The target is a bacterial transcriptional regulator of the Crp/Fnr family: MAVNLDSLKSLPYFSGLSESVLLSVNQHVFEKKAERGEILVFEGEPAETLYFVVAGVVKVFKTSADGKEQIYRIIRPGDSFNDVPILADGVNLASAAAMSAVVLNGIKKKDLEAVSREYPQVALNIIKVLSLRVEELVSLVEDFSFRRVSGRVAKILLEHTGNGGGERPRLTQQEMAAMIGTAREMVGRSFRSLEEEGAIRIERNRIIIVNQEILKKIAGITG

The starting design was a 63-residue minibinder: MKELLRKMKALARELYDLTQAFANDKKTGKLTDEKREEHFKSAKRLARKLKDLIIEAEREMAQ

Structure prediction before any mutation:
Amino acid sequence: MAVNLDSLKSLPYFSGLSESVLLSVNQHVFEKKAERGEILVFEGEPAETLYFVVAGVVKVFKTSADGKEQIYRIIRPGDSFNDVPILADGVNLASAAAMSAVVLNGIKKKDLEAVSREYPQVALNIIKVLSLRVEELVSLVEDFSFRRVSGRVAKILLEHTGNGGGERPRLTQQEMAAMIGTAREMVGRSFRSLEEEGAIRIERNRIIIVNQEILKKIAGITG
Amino acid sequence: MKELLRKMKALARELYDLTQAFANDKKTGKLTDEKREEHFKSAKRLARKLKDLIIEAEREMAQ
């Protein structure tokens, strides 16, 4: 059944399409709701559906042999997941699970292929999305450095704590370690290192940014 | 258009393979500085191929 066209218009995949083309594409789009903790795709299974997040938050992760999760992406409203395996006719490279109640829009591989053949703008948009995914991989490879664990922690703190002291406490140290690809102990050590450098202060169960410019320098975010 | 779509799918396969290779090296503890540099260079090369394909696609659509 057709879904909200405003949601489709906001996605890079469907950028620059006329209203009539959007309506045609919408005929192939369906809604899926999921509860916190529900697995949306399983690593290793055939990739059959491209998903877009309309509401809520999804994690994309792999589980290591010792049961620890490695989170590759956090997917927020307006973004998609599972797009590379779909386009490559592959299997899911990672699992995805709801981190909250979520509303998704989905399109089956067969339908996405048909739409891309029929509407050249959709094909162009898919190529542009692939470029974004490659840049994400580049960033992931750069961030996965043992010598830069404290820099990665600093970057996450800037992204999730925010300017102005607002509470953004939704990532645990375990989740942060999973995002970085390091041990939880190393995240704790990184906090102490950042405190010693005067970038943050550690109080009970929260992190306070004391000097954002030092934190940005350590994160490599200066222009 | 058919050639453009074939090139697109080929580059999607390259990205899929690179992503899997990086994840496997990370999982198995084989992600040395040298292997990380290889993954970085391969990802950057793929980015350039996709940028070129975007230019090609835009030219074909503009006629």

The site was mostly helical, with a hydrophobic stripe running along the target from Leu124 through Ile127, Leu130, Val134 and Val141 to Phe144. The target's Glu113 and Arg117 flanked one end and Arg148 the other, while a helix and loop spanning Val84 to Leu93 lay alongside. The binder laid two helices over this surface, the first also reaching that loop. All structures and binding outcomes here were computed, and none was measured in the lab. Each variant was made from, and compared with, the best design so far, called the template.

## K9V + L31W

Variant K9V + L31W behaved in the prediction as a compromised binder and was set aside. The binder's Lys9 had formed salt bridges with target Asp89 and Glu113, and its loop residue Leu31 had rested against target Phe144. The variant could not be placed reliably. Valine cannot pair with carboxylates, but the bulky tryptophan may also have contributed.

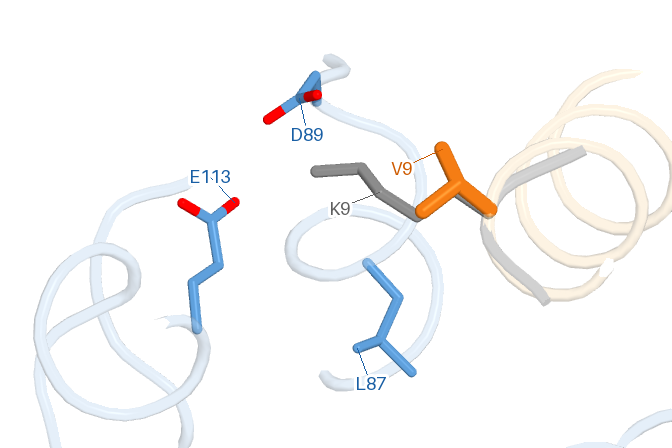
K9V overlaid on the earlier pose near target Leu87, Asp89 and Glu113, with the old side chain gray, the new one orange and target residues blue. The close-ups each come from a single predicted structure, whose polar contacts are dashed; the description keeps to bonds found in a majority of the models.

## L5F

In the L5F variant, predicted recognition of the target was far better, and it became the template. Leu5, early in the binder's first helix, had touched only target Arg117, whereas phenylalanine spanned Glu113, Ser116 and Arg117. The ring probably suited the aliphatic parts of these polar residues. Nearby, binder Leu4 and Met8 gained contact with target Ala123, and binder Lys9 added a hydrogen bond to the backbone of target Leu87.

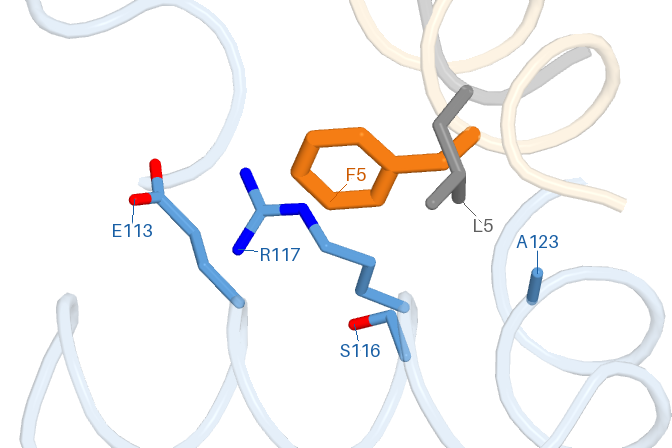
L5F with target Glu113, Ser116, Arg117 and Ala123.

## M8L

M8L probably left the binder holding the target far less tightly, according to the prediction, so methionine stayed. Both side chains packed from the first helix against target Ala123, Ile126 and Ile127, and the contacts therefore did not explain the loss. Perhaps flexible methionine fitted a space that branched leucine filled awkwardly.

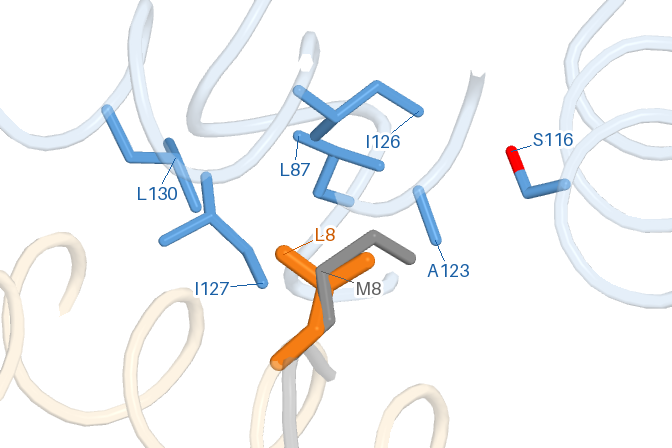
M8L among target Leu87, Ser116, Ala123, Ile126, Ile127 and Leu130.

## Y16V + K26F

Introducing Y16V + K26F was predicted to lower binding sharply, and neither change was kept. In the binder's first helix, Tyr16 had nestled against target Val84, Pro85, Ala88, Gly90 and Leu93 and hydrogen-bonded to the Val91 backbone. Binder Lys26 had leaned on target Phe144. No dependable pose emerged for the variant. Valine lacks tyrosine's reach and hydroxyl, though this pair could not show which change mattered.

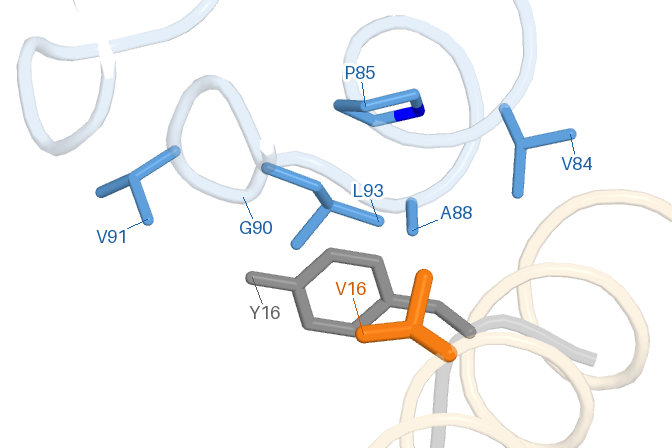
Y16V beside target Val84, Pro85, Ala88, Gly90, Val91 and Leu93.

## F5T

The F5T variant's computed binding fell far short of the template's, and Phe5 was retained. The ring had covered target Glu113, Ser116 and Arg117, but with threonine the binder's placement became uncertain. A short, beta-branched side chain presumably could not span that patch, and threonine is also a poor helix former.

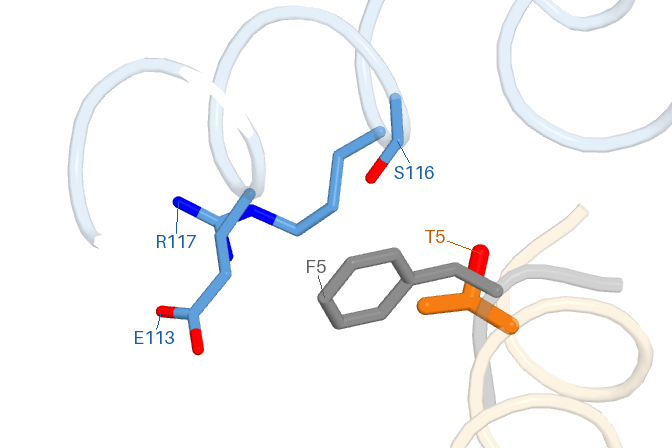
F5T facing target Glu113, Ser116 and Arg117.

## Y16K

Variant Y16K was modelled as a severely compromised binder and was dropped. It had no trustworthy pose to compare with tyrosine's packing along the target's Val84 to Leu93 segment and its bond to the Val91 backbone. Since position 16 changed alone this time, the result suggested that a long, flexible hydrogen-bond donor was no substitute for the phenolic ring.

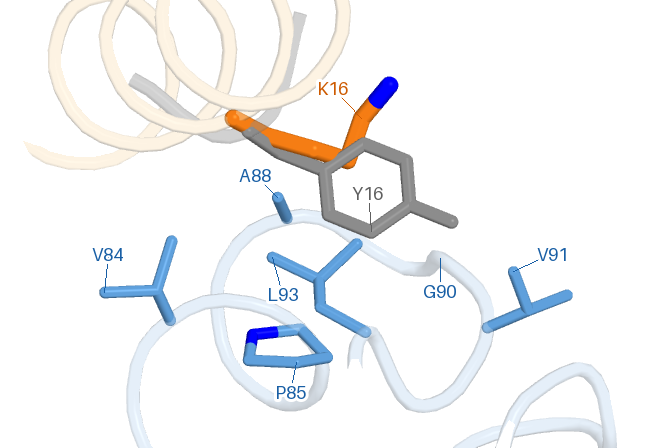
Y16K with target Val84, Pro85, Ala88, Gly90, Val91 and Leu93.

## F5R

In the F5R variant, predicted recognition was poorer, leaving the template unchanged. Arginine touched target Arg117 but gave up Glu113 and Ser116. The neighbouring gains that had come with phenylalanine also went: binder Leu4 and Met8 left target Ala123, and binder Lys9 lost its bond to target Leu87. A new contact between binder Leu18 and target Leu137 apparently did not compensate.

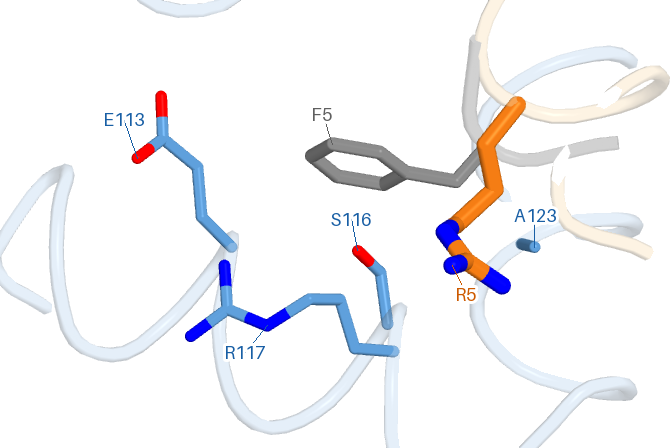
F5R near target Glu113, Ser116, Arg117 and Ala123.

## D33Y

D33Y was expected to leave the binder less tightly bound and was not adopted. Asp33, early in the binder's second helix, had formed a salt bridge with target Arg148. Tyrosine instead reached target Gly181, Thr182 and Ala183, while binder Arg36 and Leu50 lost their packing against target Arg148 and Ser131, respectively. The added surface seemed a poor trade for the charge pair.

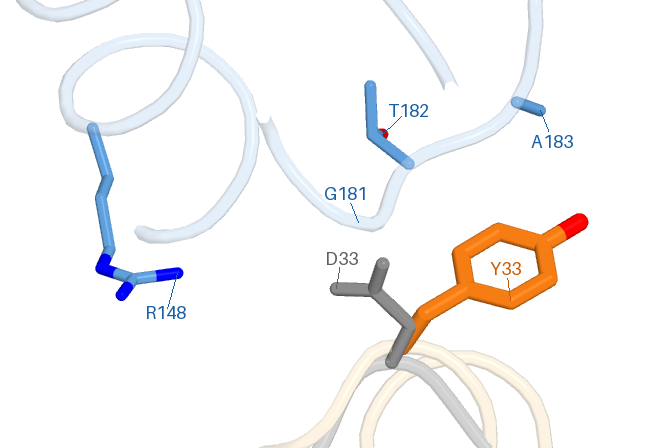
D33Y with target Arg148, Gly181, Thr182 and Ala183.

## L4M

Introducing L4M greatly lowered predicted binding, so the template stood. Near the start of the binder's first helix, leucine had contacted target Ala123 and Ile127. Methionine kept Ile127 but exchanged Ala123 for Pro120. At the far end, binder Arg36 stopped packing against target Phe144 and Arg148, hinting that the longer side chain altered how the whole binder sat.

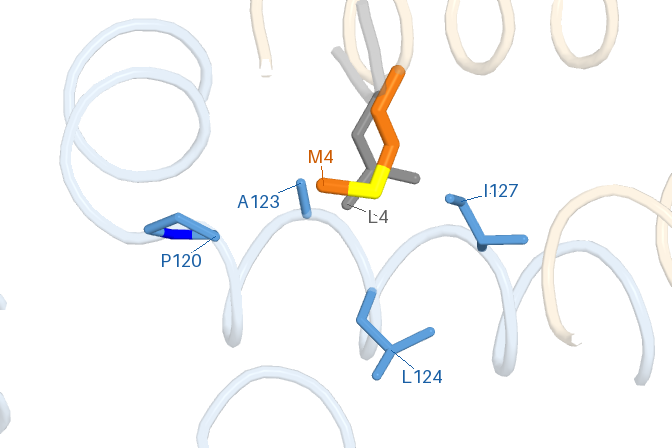
L4M beside target Pro120, Ala123, Leu124 and Ile127.

## K2E + L4V

The K2E + L4V variant far outperformed the template in predicted binding, and both changes were carried forward. Binder Lys2 had lacked a steady partner, whereas glutamate formed a salt bridge with target Arg117. Valine only grazed target Ile127, where leucine had packed against both it and Ala123. Binder Phe5 also lost target Ser116, and binder Met8 lost target Ala123. The new charge pair was a plausible source of the gain, but neither change was tested alone.

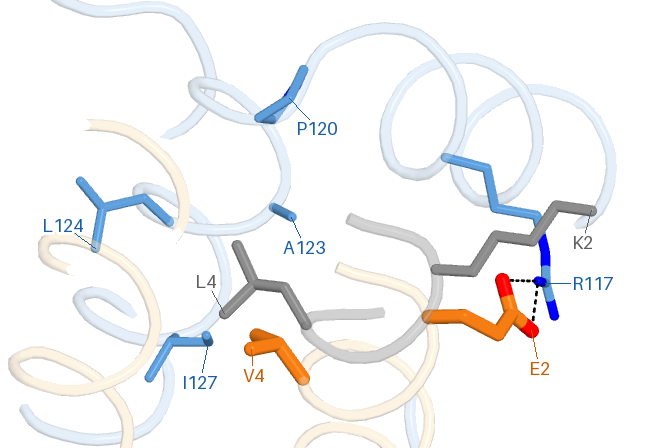
K2E + L4V with target Arg117, Pro120, Ala123, Leu124 and Ile127.

## R36Y + L46F

Variant R36Y + L46F behaved as a much weaker binder in the prediction and was discarded. Both changes lay in the second helix. Tyrosine preserved arginine's packing against target Phe144 and Ser145 and replaced a like-charge encounter with Arg148 by packing, but it lost the hydrogen bond to Ser145. Phenylalanine, like leucine, met target Val134. Among other shifts, target Phe144 exchanged binder Leu31 for binder Phe22. Either the missing bond or crowding by the rings could have been responsible.

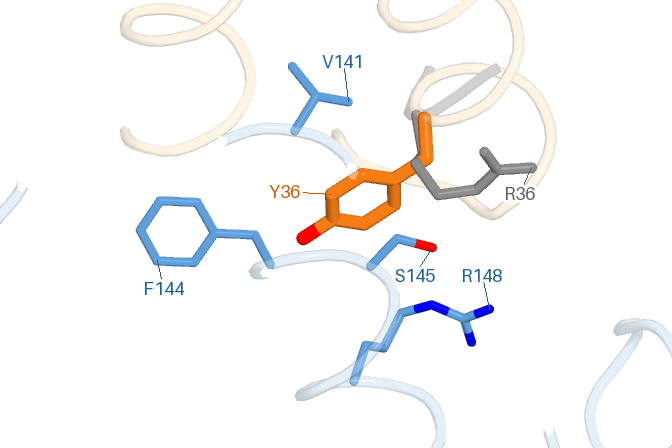
R36Y against target Val141, Phe144, Ser145 and Arg148.

## K9S + L15F

In the K9S + L15F variant, computed recognition was poorer, and the template was kept. Serine found no steady partner, forfeiting lysine's salt bridges to target Asp89 and Glu113 and its bond to the Leu87 backbone. Midway along the first helix, phenylalanine retained leucine's contacts with target Val84, Arg133 and Val134 and added Leu137. The lost polar interactions may have outweighed that packing, although the ring could have carried its own cost.

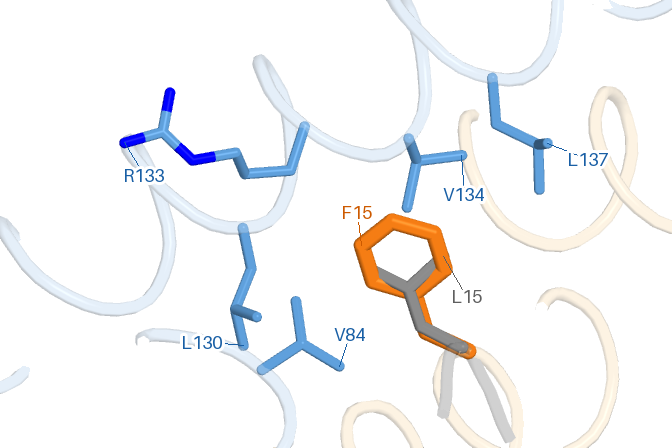
L15F among target Val84, Leu130, Arg133, Val134 and Leu137.

## D33L + E58Y

D33L + E58Y left the binder with a far looser predicted hold and went no further. At opposite ends of its second helix, Asp33 had paired with target Arg148 and Glu58 had lain against target Leu124. The variant's position was too uncertain to assign new contacts. Leucine cannot make that salt bridge, but its effect could not be separated from the tyrosine's.

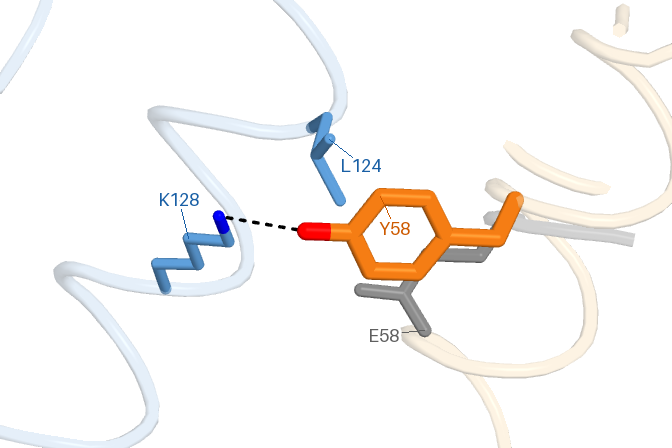
E58Y near target Leu124 and Lys128.

## V4G

Introducing V4G was predicted to lower binding steeply, so valine remained. It had only brushed target Ile127, and glycine made no lasting contact, while binder Phe22 picked up target Phe144. These small differences hardly explained so large a loss. Glycine's flexibility may have destabilised the start of the first helix, which presents Glu2 and Phe5 to the target.

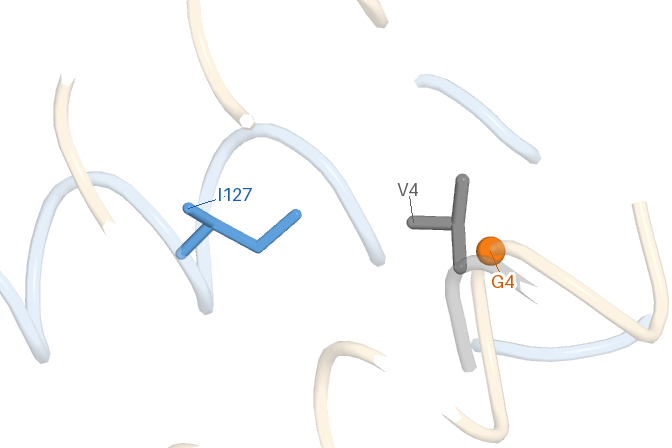
V4G beside target Ile127.

## R36K

The R36K variant underperformed the template in modelled binding, and arginine was retained. Lysine still lay against target Phe144 and near the like charge of Arg148, but lost both the packing and the hydrogen bond with Ser145. Because charge was conserved, arginine's reach and hydrogen-bonding geometry probably made the difference, consistent with the loss of the same bond in the tyrosine variant.

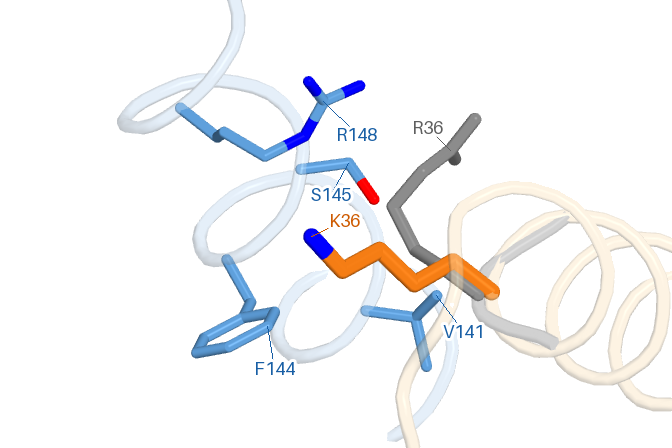
R36K with target Val141, Phe144, Ser145 and Arg148.

## F5E + F40Y

Variant F5E + F40Y emerged from the prediction as a badly compromised binder and was rejected. Glutamate formed a salt bridge with target Arg117 but lost the ring's contact with Glu113, and binder Lys9 let go of target Leu87 and Asp89. In the second helix, tyrosine kept phenylalanine's contact with target Val138 and added Glu142. An acid so near target Glu113 may have disturbed the local network, though F40Y could have shared the blame.

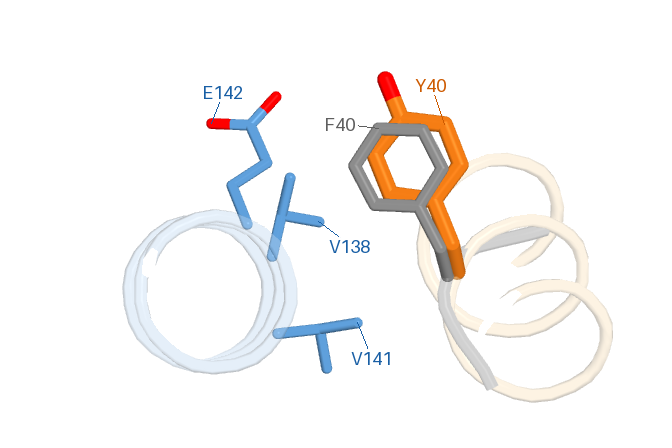
F40Y facing target Val138, Val141 and Glu142.

## Y16R + L50F

In the Y16R + L50F variant, predicted recognition was poorer, and neither change was adopted. Arginine bonded to the backbone of target Ala88 instead of Val91 and packed only against Ala88 and Leu93. In the second helix, phenylalanine met target Leu130, Ser131 and Val134, as leucine had. Binder Lys9 also lost its bond to target Leu87. Reduced coverage at position 16 was a likely, though unisolated, cause.

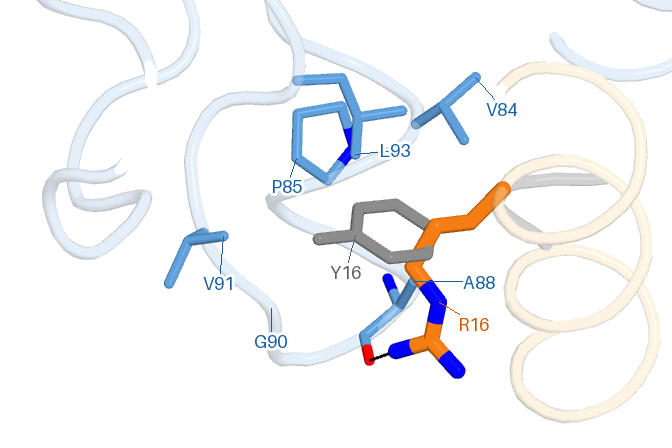
Y16R beside target Val84, Pro85, Ala88, Gly90, Val91 and Leu93.

## The resulting design

The best design carried K2E + L4V + L5F and was predicted to bind far better than the start, with a confidently modelled interface: MEEVFRKMKALARELYDLTQAFANDKKTGKLTDEKREEHFKSAKRLARKLKDLIIEAEREMAQ

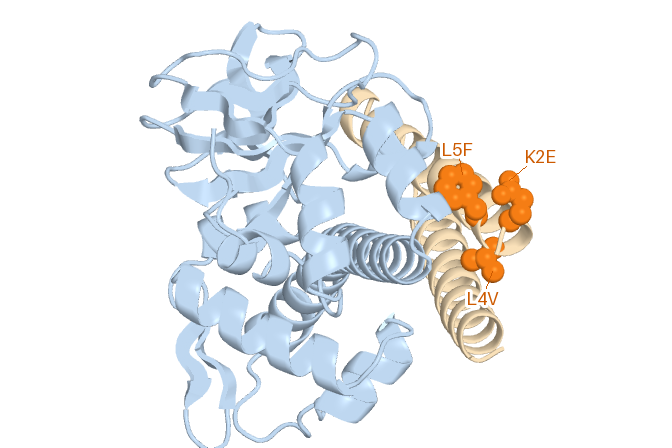
The whole final complex, with the target pale blue, the binder pale orange and side chains that differ from the start as orange spheres.

## What the target wants

The predictions favored aromatic side chains at two places on the binder's first helix: Phe5 across target Glu113 and Arg117, and Tyr16 against the target's Val84 to Leu93 segment, with a hydrogen bond to its backbone. Between them, methionine was preferred to leucine at binder position 8. Hydrophobic binder residues, including Leu15, Phe22, Phe40, Leu46 and Leu50, covered the target's stripe. No variant enlarging one of these helped, although each carried a second change.

Around that core, the predictions favored matched polar groups: binder Lys9 with target Asp89 and Glu113, binder Asp33 with target Arg148, and binder Arg36 with target Ser145. Binder Glu2, facing target Arg117, was favored in combination with valine at position 4. The changes to avoid were glycine or methionine at position 4, small or charged replacements for Phe5 and Tyr16, and swaps that gave up those polar partners, even one as conservative as R36K.